A single glutamate, set in a helix of holo-[acyl-carrier-protein] synthase from Geobacter sulfurreducens, draws hydrogen bonds from consecutive residues of the starting binder, a 118-residue nanobody. All structures and binding effects described here are computed, and would need to be confirmed by experiment.

Target sequence: MIFGTGIDIVDITRFDRLVEEGNVRLFERLFTPHEMEYCAGKARSSQHYALRFAAKEAFLKACGLGLREGMTWHDVEVVNDTLGKPELKLHGKALKLATDLSLSRTFVSLSHDGAYAVALVVLERP

Starting nanobody: QVQLQESGGGLVQPGGSLRLSCAASGFSMLLFRVSWVRQAPGEGREWVSSILGPEGTLYYADSVKGRFTIARDNVKNTLYLLMDSLKSDDTAVYYCARSRGKFNYDSWGQGTQVTVSS

The predicted pose of the binder on its target:
């Protein structure tokens, strides 16, 4: 049974400027070290950052919540499986929230075109 | 403005050791892949080693594995190459470079000469 859905769209050029500015503290607040390493290894790092940010926002929208006190952007991590498919990995308070909501599966889909990155999150209950 | 400045090259005997440094400014090494690339006389550029991202995943060319160590000081924004068990065919100009992806280099230092000779 679908519990919730969330979608978010992000202007990739926002991340072009942020990478150029070199504000590492902002990136460390928004992304896990693993996410940063994955993105830094890509030719279009800003696109990959934008997709991950969109995924985190889409997750919060799917739960019907904003970022709550004590929850961090690291709590919702985008990882890739062995085939390169993106998946969400939940930590900390996001994992606790998923448990409290009795979520059985989370699904993420990422896409980009031109200057825009989009993420869709679907949350499933038994 | 992106700048990379290598230092620490010199003349060393075979089997010797040397430490190269690369001071970076105008960007953070935590947001990019940074590499050592060398060019021997009359040859093309050869990738040597890279470090990637905050986790600092390390990559080495087969020709230097076990002998060279790449390291990074995030506070000083400085890249290092520790070279041990040097051989004559390690003689080259060593460059520090930033890339977009694996080998799309967009910024280079001026290089530092390493000469291994008896």
């Amino acid at each position: 049974m679908i519990f919730g859905t969330g979608i978010d769209i992000v202007d990739i050029t926002r991340f072009d400027r942020l990478v150029e500015e070199g504000n590492v503290r902002l990136f460390e607040r928004l992304f896990t070290p693993h996410e940063m390493e994955y993105c830094a290894g890509k030719a279009r790092s800003s696109q990959h950052y934008a997709l991950r940010f969109a995924a985190k926002e889409a997750f919060l929208k799917a739960c019907g919540l904003g970022l709550r006190e004590g929850m961090t952007w690291h709590d919702v991590e985008v990882v890739n499986d062995t085939l390169g498919k993106p998946e969400l990995k939940l930590h900390g308070k996001a994992l606790k929230l998923a448990t409290d909501l009795s979520l059985s599966r989370t699904f993420v889909s990422l896409s980009h075109d031109g200057a825009y990155a989009v993420a869709l999150v679907v949350l499933e209950r038994p | 403005q992106v700048q990379l400045q290598e230092s620490g090259g010199g003349l060393v005997q075979p089997g010797g050791s040397l430490r190269l440094s690369c001071a970076a400014s105008g960007f953070s090494m935590l947001l990019f892949r940074v590499s050592w690339v060398r060019q021997a006389p009359g040859e093309g550029r050869e990738w040597v080693s890279s470090i990637l991202g905050p986790e600092g995943t390390l990559y080495y060319a087969d020709s230097v594995k076990g002998r060279f160590t790449i390291a990074r000081d995030n506070v000083k924004n400085t890249l290092y190459l520790l070279m041990d068990s040097l051989k004559s065919d390690d003689t080259a100009v060593y460059y520090c470079a930033r890339s977009r992806g694996k080998f799309n280099y967009d910024s280079w230092g001026q290089g530092t000469q390493v000469t291994v000779s008896s």

Numbering runs sequentially along each chain and follows no antibody scheme. The glutamate is target Glu37, and its partners in the binder's CDR2 loop are Thr57 and the backbones of Glu55 and Gly56. Binder Leu52, Pro54 and Glu55 lie against the target between Pro33 and Gly41. In CDR1, Leu30, Leu31 and Phe32 cover a nonpolar patch formed by target Val19, Gly22, Val24 and Phe27, while Arg100 of CDR3 rests on target Ala43. Each step mutates the baseline, the best design so far, and only improvements are carried forward.

Step 1 changes glutamate 55 to leucine and lysine 102 to phenylalanine, and predicted binding is judged worse than the baseline's. Leu55 keeps the glutamate's contacts with target Pro33, His34 and Glu37, including the backbone hydrogen bond. In CDR3, Lys102 only grazes target Gly41, and Phe102 finds no lasting partner. The contacts do not explain the loss.

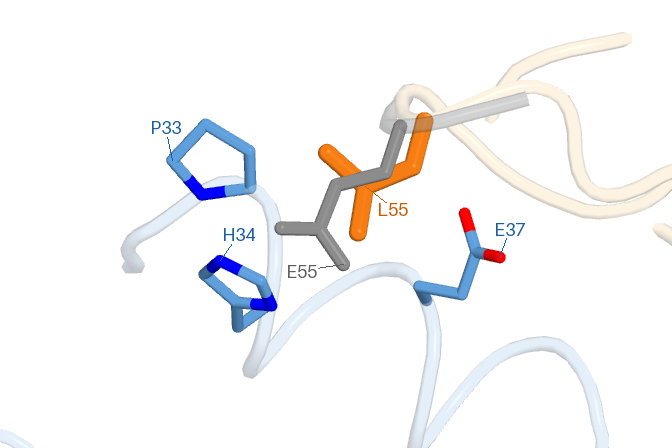
Glutamate 55 to leucine, with the old side chain in gray, the new one in orange, and target Pro33, His34 and Glu37 in blue. The close-ups each come from a single predicted structure, whose polar contacts are dashed; the text goes by what most predictions agree on, which may be fewer bonds.

With glycine 101 to methionine in place at step 2, modelled binding is far weaker. Gly101 of CDR3 skims target Gly41, Lys42 and Ala43, whereas the variant cannot be placed reliably on the target. The loop may lack room for a side chain here, or may need glycine's backbone flexibility.

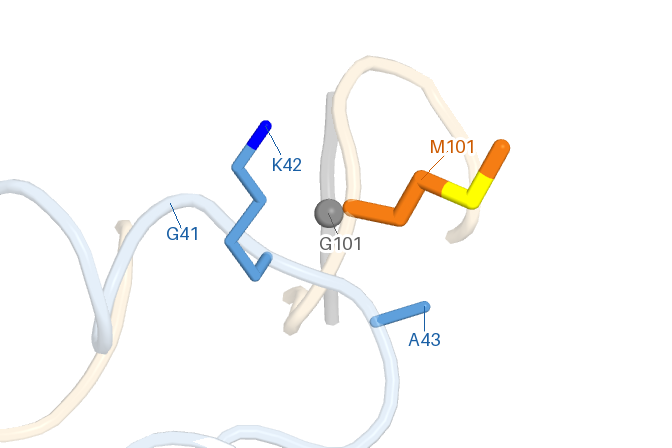
Glycine 101 to methionine, beside target Gly41, Lys42 and Ala43.

In the step 3 variant, serine 28 to leucine with arginine 33 to valine, predicted recognition of the target is much poorer. Both original CDR1 residues are peripheral, with Ser28 brushing target Val24 and Arg33 brushing target Ala40. No dependable complex emerges after the change, and such light contacts do not reveal which mutation is responsible.

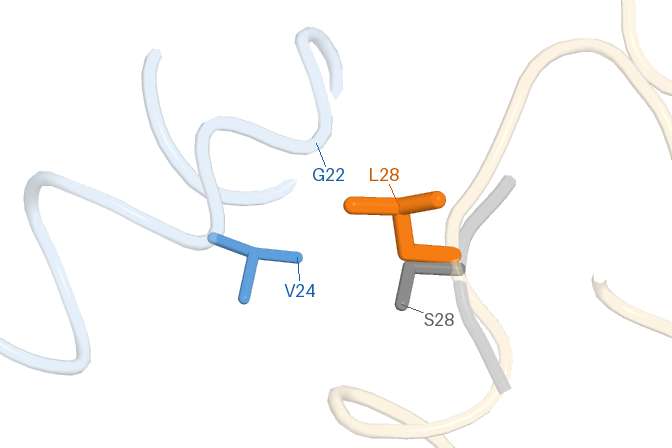
Serine 28 to leucine, near target Gly22 and Val24.

Introduced at step 4, glutamate 55 to valine is a predicted improvement. Valine gives up packing on target His34 but keeps Pro33, Glu37 and the backbone hydrogen bond. The likely benefit is removal of a negative charge beside target Glu37. Leucine removes that charge too, which casts suspicion on Phe102 in step 1. Val55 enters the baseline.

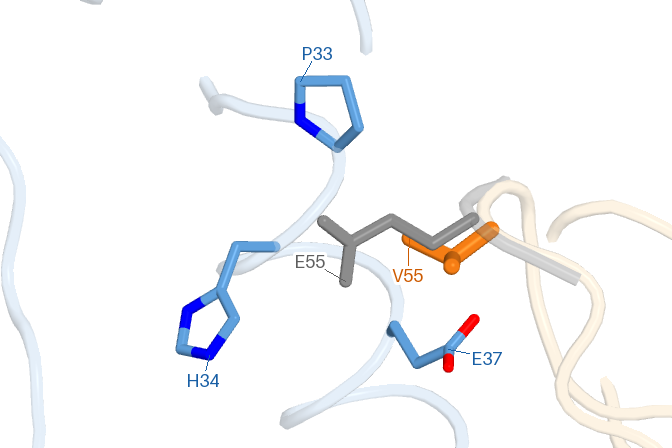
Glutamate 55 to valine, with target Pro33, His34 and Glu37.

Step 5, serine 28 to lysine with proline 54 to asparagine, is a computed regression. Lys28 sits more fully on target Gly22 and Val24 than serine does. Asn54 retains target Pro33 and Met36 and adds a hydrogen bond to Glu28, but leaves Glu37, which also loses its bond from the binder's Gly56 backbone. Proline's rigid ring may help hold CDR2 against Glu37, although neither mutation is isolated.

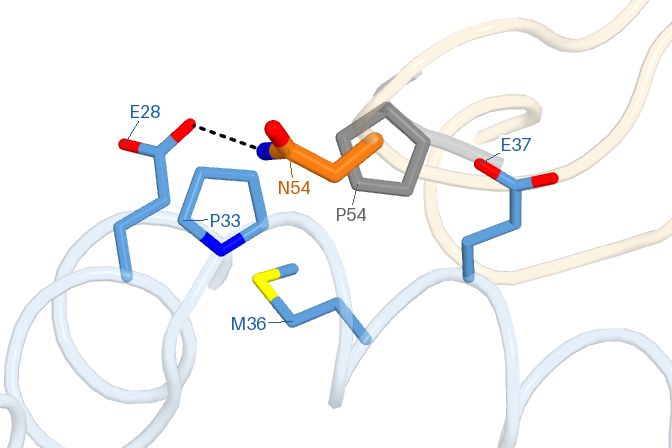
Proline 54 to asparagine, among target Glu28, Pro33, Met36 and Glu37.

Step 6 compares lysine 102 to glutamate with the baseline, and predicted binding is judged about equivalent. Lys102 has no persistent contact in this baseline, and Glu102 only brushes target Gly41. Elsewhere, binder Arg100 gains a salt bridge to target Glu20, and the backbones of binder Gly101 and target Lys42 form a hydrogen bond. These additions bring no clear benefit, and Lys102 stays.

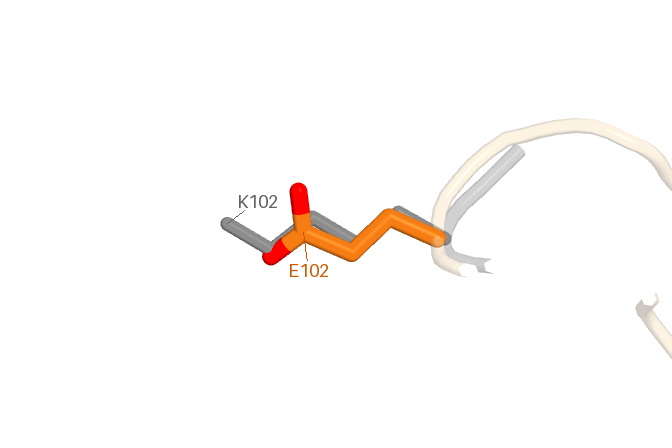
Lysine 102 to glutamate, with no target residue near enough to be drawn.

With phenylalanine 32 to serine and leucine 52 to asparagine at step 7, expected binding is about the same. Ser32 loses the ring's contact with target Val19 and only just reaches Ala40. Asn52 still lies against target Glu37 and Ala40, and adds hydrogen bonds to Glu37 and to the backbones of Glu37 and Gly41. Polar gains may offset lost nonpolar packing. Neither mutation is kept.

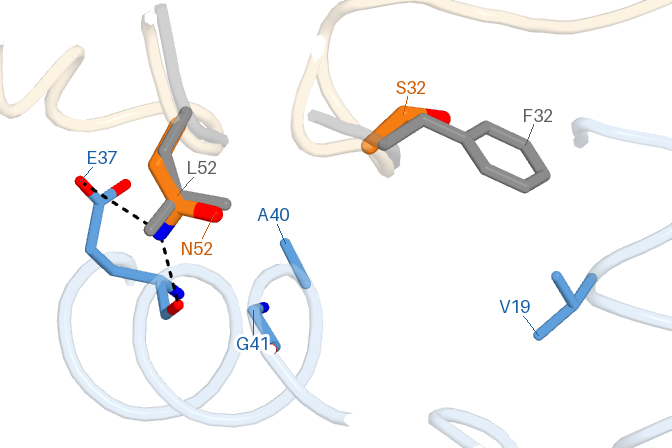
Leucine 52 to asparagine and phenylalanine 32 to serine, with target Val19, Glu37, Ala40 and Gly41.

In the step 8 variant, leucine 31 to valine with threonine 57 to aspartate, modelled recognition is far poorer. Leu31 spans target Gly22, Val24 and Phe27, and Thr57 hydrogen bonds to target Glu37, but the variant has no well-defined placement. Either mutation could be at fault, since valine has a shorter reach and aspartate would bring a like charge to Glu37.

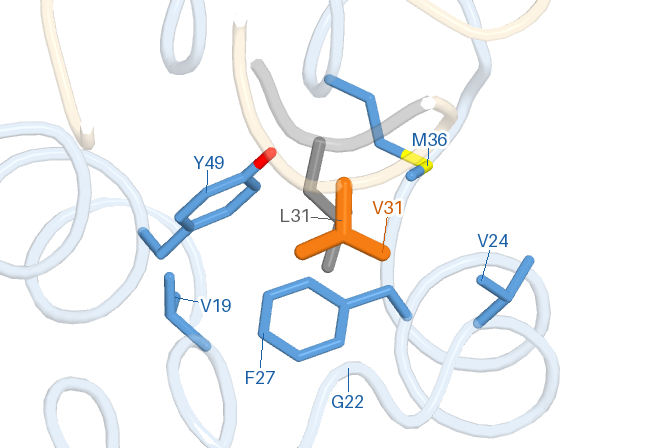
Leucine 31 to valine, facing target Val19, Gly22, Val24 and Phe27.

Introduced together at step 9, threonine 57 to histidine and glycine 101 to threonine are a large predicted setback. The binding geometry becomes uncertain, so new contacts cannot be assigned. Histidine may be too bulky to reproduce threonine's bond to target Glu37, and Thr101 may disturb the close approach to target Gly41, Lys42 and Ala43.

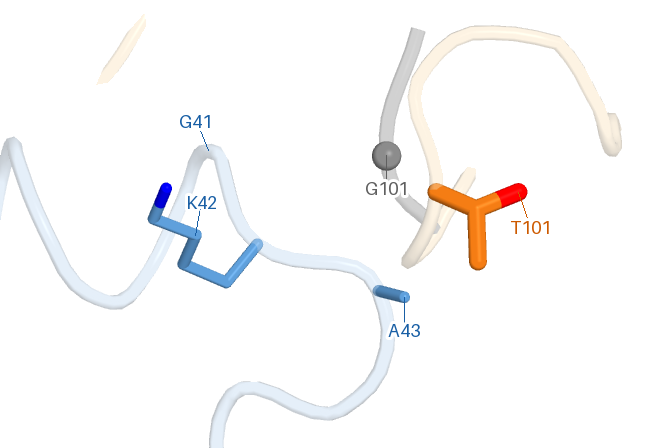
Glycine 101 to threonine, beside target Gly41, Lys42 and Ala43.

Step 10, serine 28 to methionine with glycine 53 to aspartate, is a steep computed regression. In the baseline, Ser28 lightly touches target Gly22 and Val24, and Gly53 of CDR2 grazes target Glu37 and Ala40. The variant yields no trustworthy complex. Added bulk and negative charge near Glu37 are a plausible cause, though Met28 may contribute.

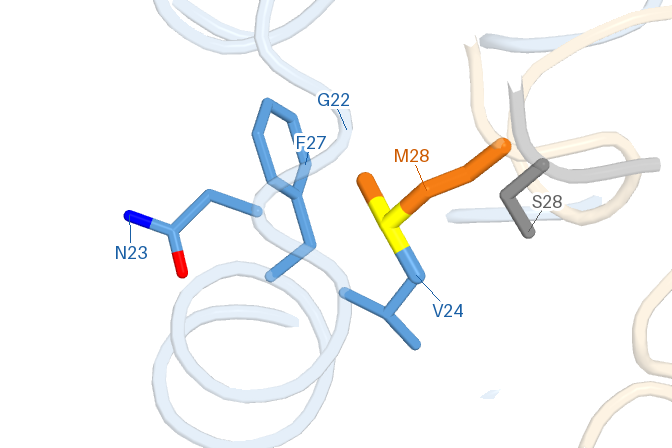
Serine 28 to methionine, near target Gly22, Asn23, Val24 and Phe27.

Step 11 changes valine 55 to leucine and lysine 102 to leucine, and predicted binding is judged far worse. Leu55 preserves valine's interactions with target Pro33 and Glu37 and also reaches His34, while position 102 has no stable contact before or after. The contacts offer no explanation, but this loss, like that of step 1, accompanies a hydrophobic replacement of Lys102.

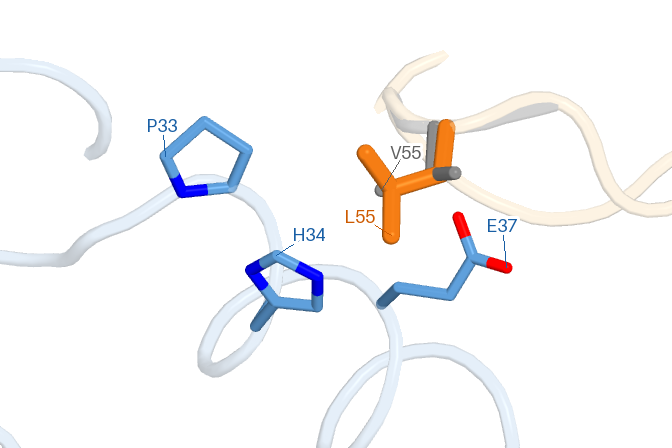
Valine 55 to leucine, with target Pro33, His34 and Glu37.

With serine 28 to arginine and tyrosine 105 to phenylalanine at step 12, modelled binding is stronger. Arg28 lies against target Gly22 and Val24, which serine scarcely reaches, and binder Arg100 gains a salt bridge to target Glu20. Position 105 in CDR3 makes no lasting contact in either form. Better coverage of the patch may help, but other long residues at 28 appear in poorer variants, and Phe105 could act indirectly. Both mutations join the baseline.

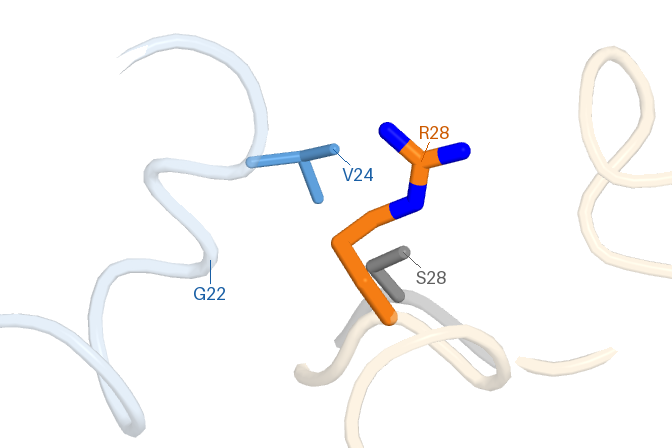
Serine 28 to arginine, near target Gly22 and Val24.

In the step 13 variant, glycine 101 to tryptophan, predicted recognition is much poorer. Glycine's light contact with target Gly41, Lys42 and Ala43 gives way to packing on Ala43, and binder Arg100 loses its salt bridge to target Glu20. Together with the methionine and threonine variants, this suggests that CDR3 accommodates a side chain poorly at 101.

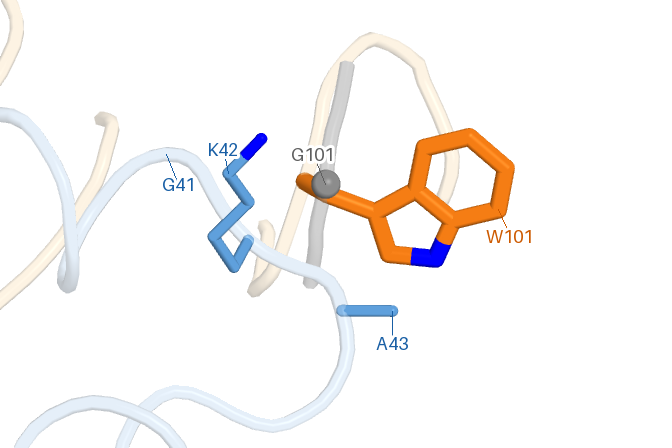
Glycine 101 to tryptophan, beside target Gly41, Lys42 and Ala43.

Introduced at step 14, arginine 28 to lysine and phenylalanine 32 to arginine are a major setback for computed binding. Lys28 keeps the contacts with target Gly22 and Val24, but Arg32 abandons target Val19 and merely brushes Ala40. The bridge from binder Arg100 to target Glu20 also disappears. Lost aromatic packing may matter, here without the Asn52 that possibly compensates in step 7, though the two mutations cannot be separated.

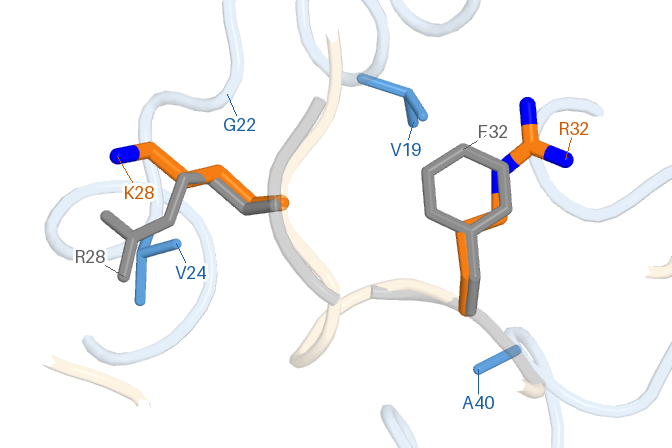
Arginine 28 to lysine and phenylalanine 32 to arginine, with target Val19, Gly22, Val24 and Ala40.

Step 15, leucine 31 to valine alone, is a large predicted regression. Leucine's fit against target Gly22, Val24 and Phe27 is replaced by an unresolved binding mode. Valine is also nonpolar, so the patch probably requires leucine's length and shape. This mutation could by itself account for step 8.

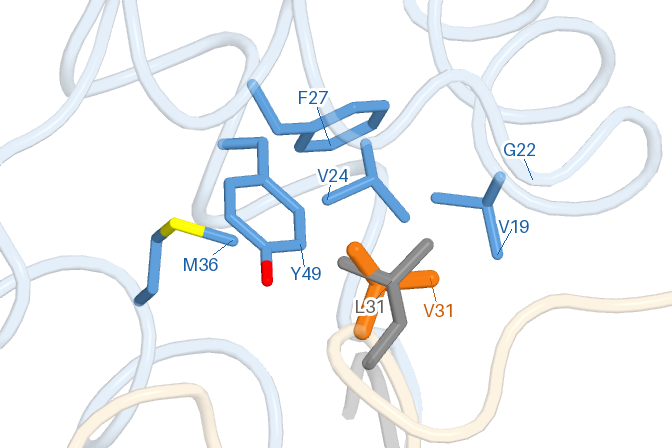
Leucine 31 to valine, with target Val19, Gly22, Val24, Phe27, Met36 and Tyr49.

Step 16 changes leucine 30 to phenylalanine and leucine 31 to arginine, and expected binding is judged far worse. Both leucines rest on target Val24, with Leu31 extending to Gly22 and Phe27, and without them the nanobody finds no reliable position. Burying arginine's charge in this nonpolar patch is probably costly, while the effect of Phe30 remains unknown.

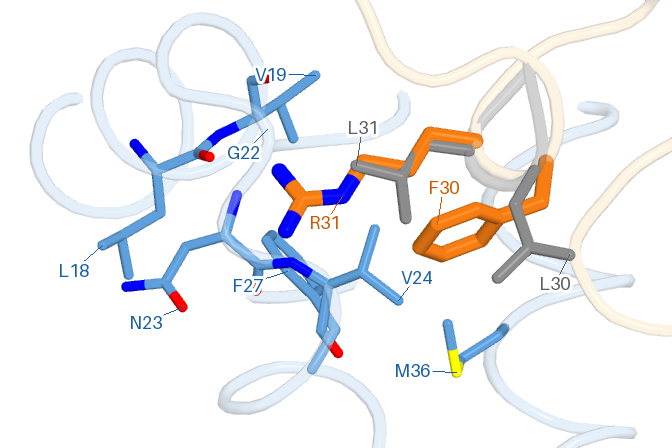
Leucine 31 to arginine and leucine 30 to phenylalanine, overlaid on the earlier design's pose near target Gly22, Val24 and Phe27.

With valine 55 to leucine and glycine 56 to alanine at step 17, predicted binding is stronger. Like Val55 in this baseline, Leu55 contacts target Pro33, His34 and Glu37 and bonds to Glu37 through its backbone. Ala56 loses glycine's hydrogen bond and only grazes Glu37, and binder Arg100 loses its bridge to target Glu20. The contacts do not explain the gain, although alanine might stiffen the loop. Both mutations are kept, and the result suggests that position 102 underlies the losses in steps 1 and 11.

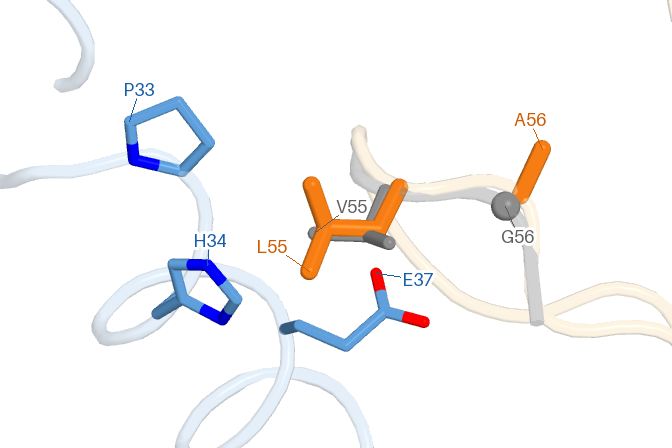
Valine 55 to leucine and glycine 56 to alanine, with target Pro33, His34 and Glu37.

In the step 18 variant, proline 54 to methionine, modelled recognition is far poorer. Met54 keeps target Pro33 and Met36 but trades Glu37 for Glu28, and the binder's Thr57 backbone loses a hydrogen bond to Glu37. The asparagine variant shifts similarly, supporting the inference that proline shapes CDR2 around this glutamate.

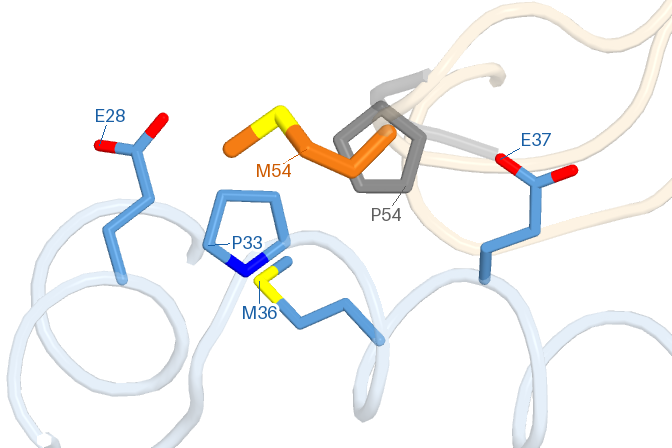
Proline 54 to methionine, among target Glu28, Pro33, Met36 and Glu37.

The best design overall comes from step 17 and carries serine 28 to arginine, glutamate 55 to leucine, glycine 56 to alanine and tyrosine 105 to phenylalanine. Its interface is modelled with confidence, and its predicted binding is far better than that of the starting nanobody.

Final sequence: QVQLQESGGGLVQPGGSLRLSCAASGFRMLLFRVSWVRQAPGEGREWVSSILGPLATLYYADSVKGRFTIARDNVKNTLYLLMDSLKSDDTAVYYCARSRGKFNFDSWGQGTQVTVSS

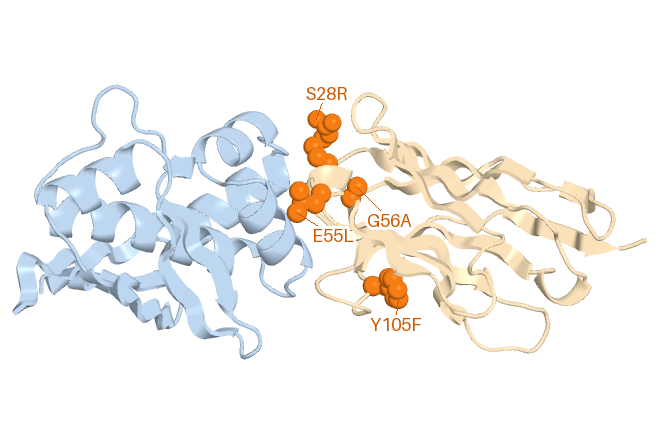
The final complex, with the target in pale blue, the binder in pale orange, and side chains that differ from the start as orange spheres.

The predictions favor a binder that surrounds target Glu37 with uncharged CDR2 residues. These are proline at 54, valine or leucine at 55, and threonine at 57 for its hydrogen bonds, with the best result pairing Leu55 with Ala56. Leu52 covers the adjacent helix surface, although asparagine is tolerated there alongside Ser32. On the nonpolar patch around target Val24, they favor binder Leu31, flanked by Leu30 and Phe32, with Arg28 at the edge, a residue tested only together with Phe105. In CDR3, they favor keeping Gly101 beside Arg100, which rests on target Ala43.

The changes to avoid, on these predictions, are acidic residues near target Glu37, a shorter or charged residue at binder position 31, replacement of Pro54 or Gly101, and probably hydrophobic residues at 102. Extra hydrogen bonds or salt bridges do not by themselves ensure better predicted binding, which appears to depend more on loop shape and nonpolar fit.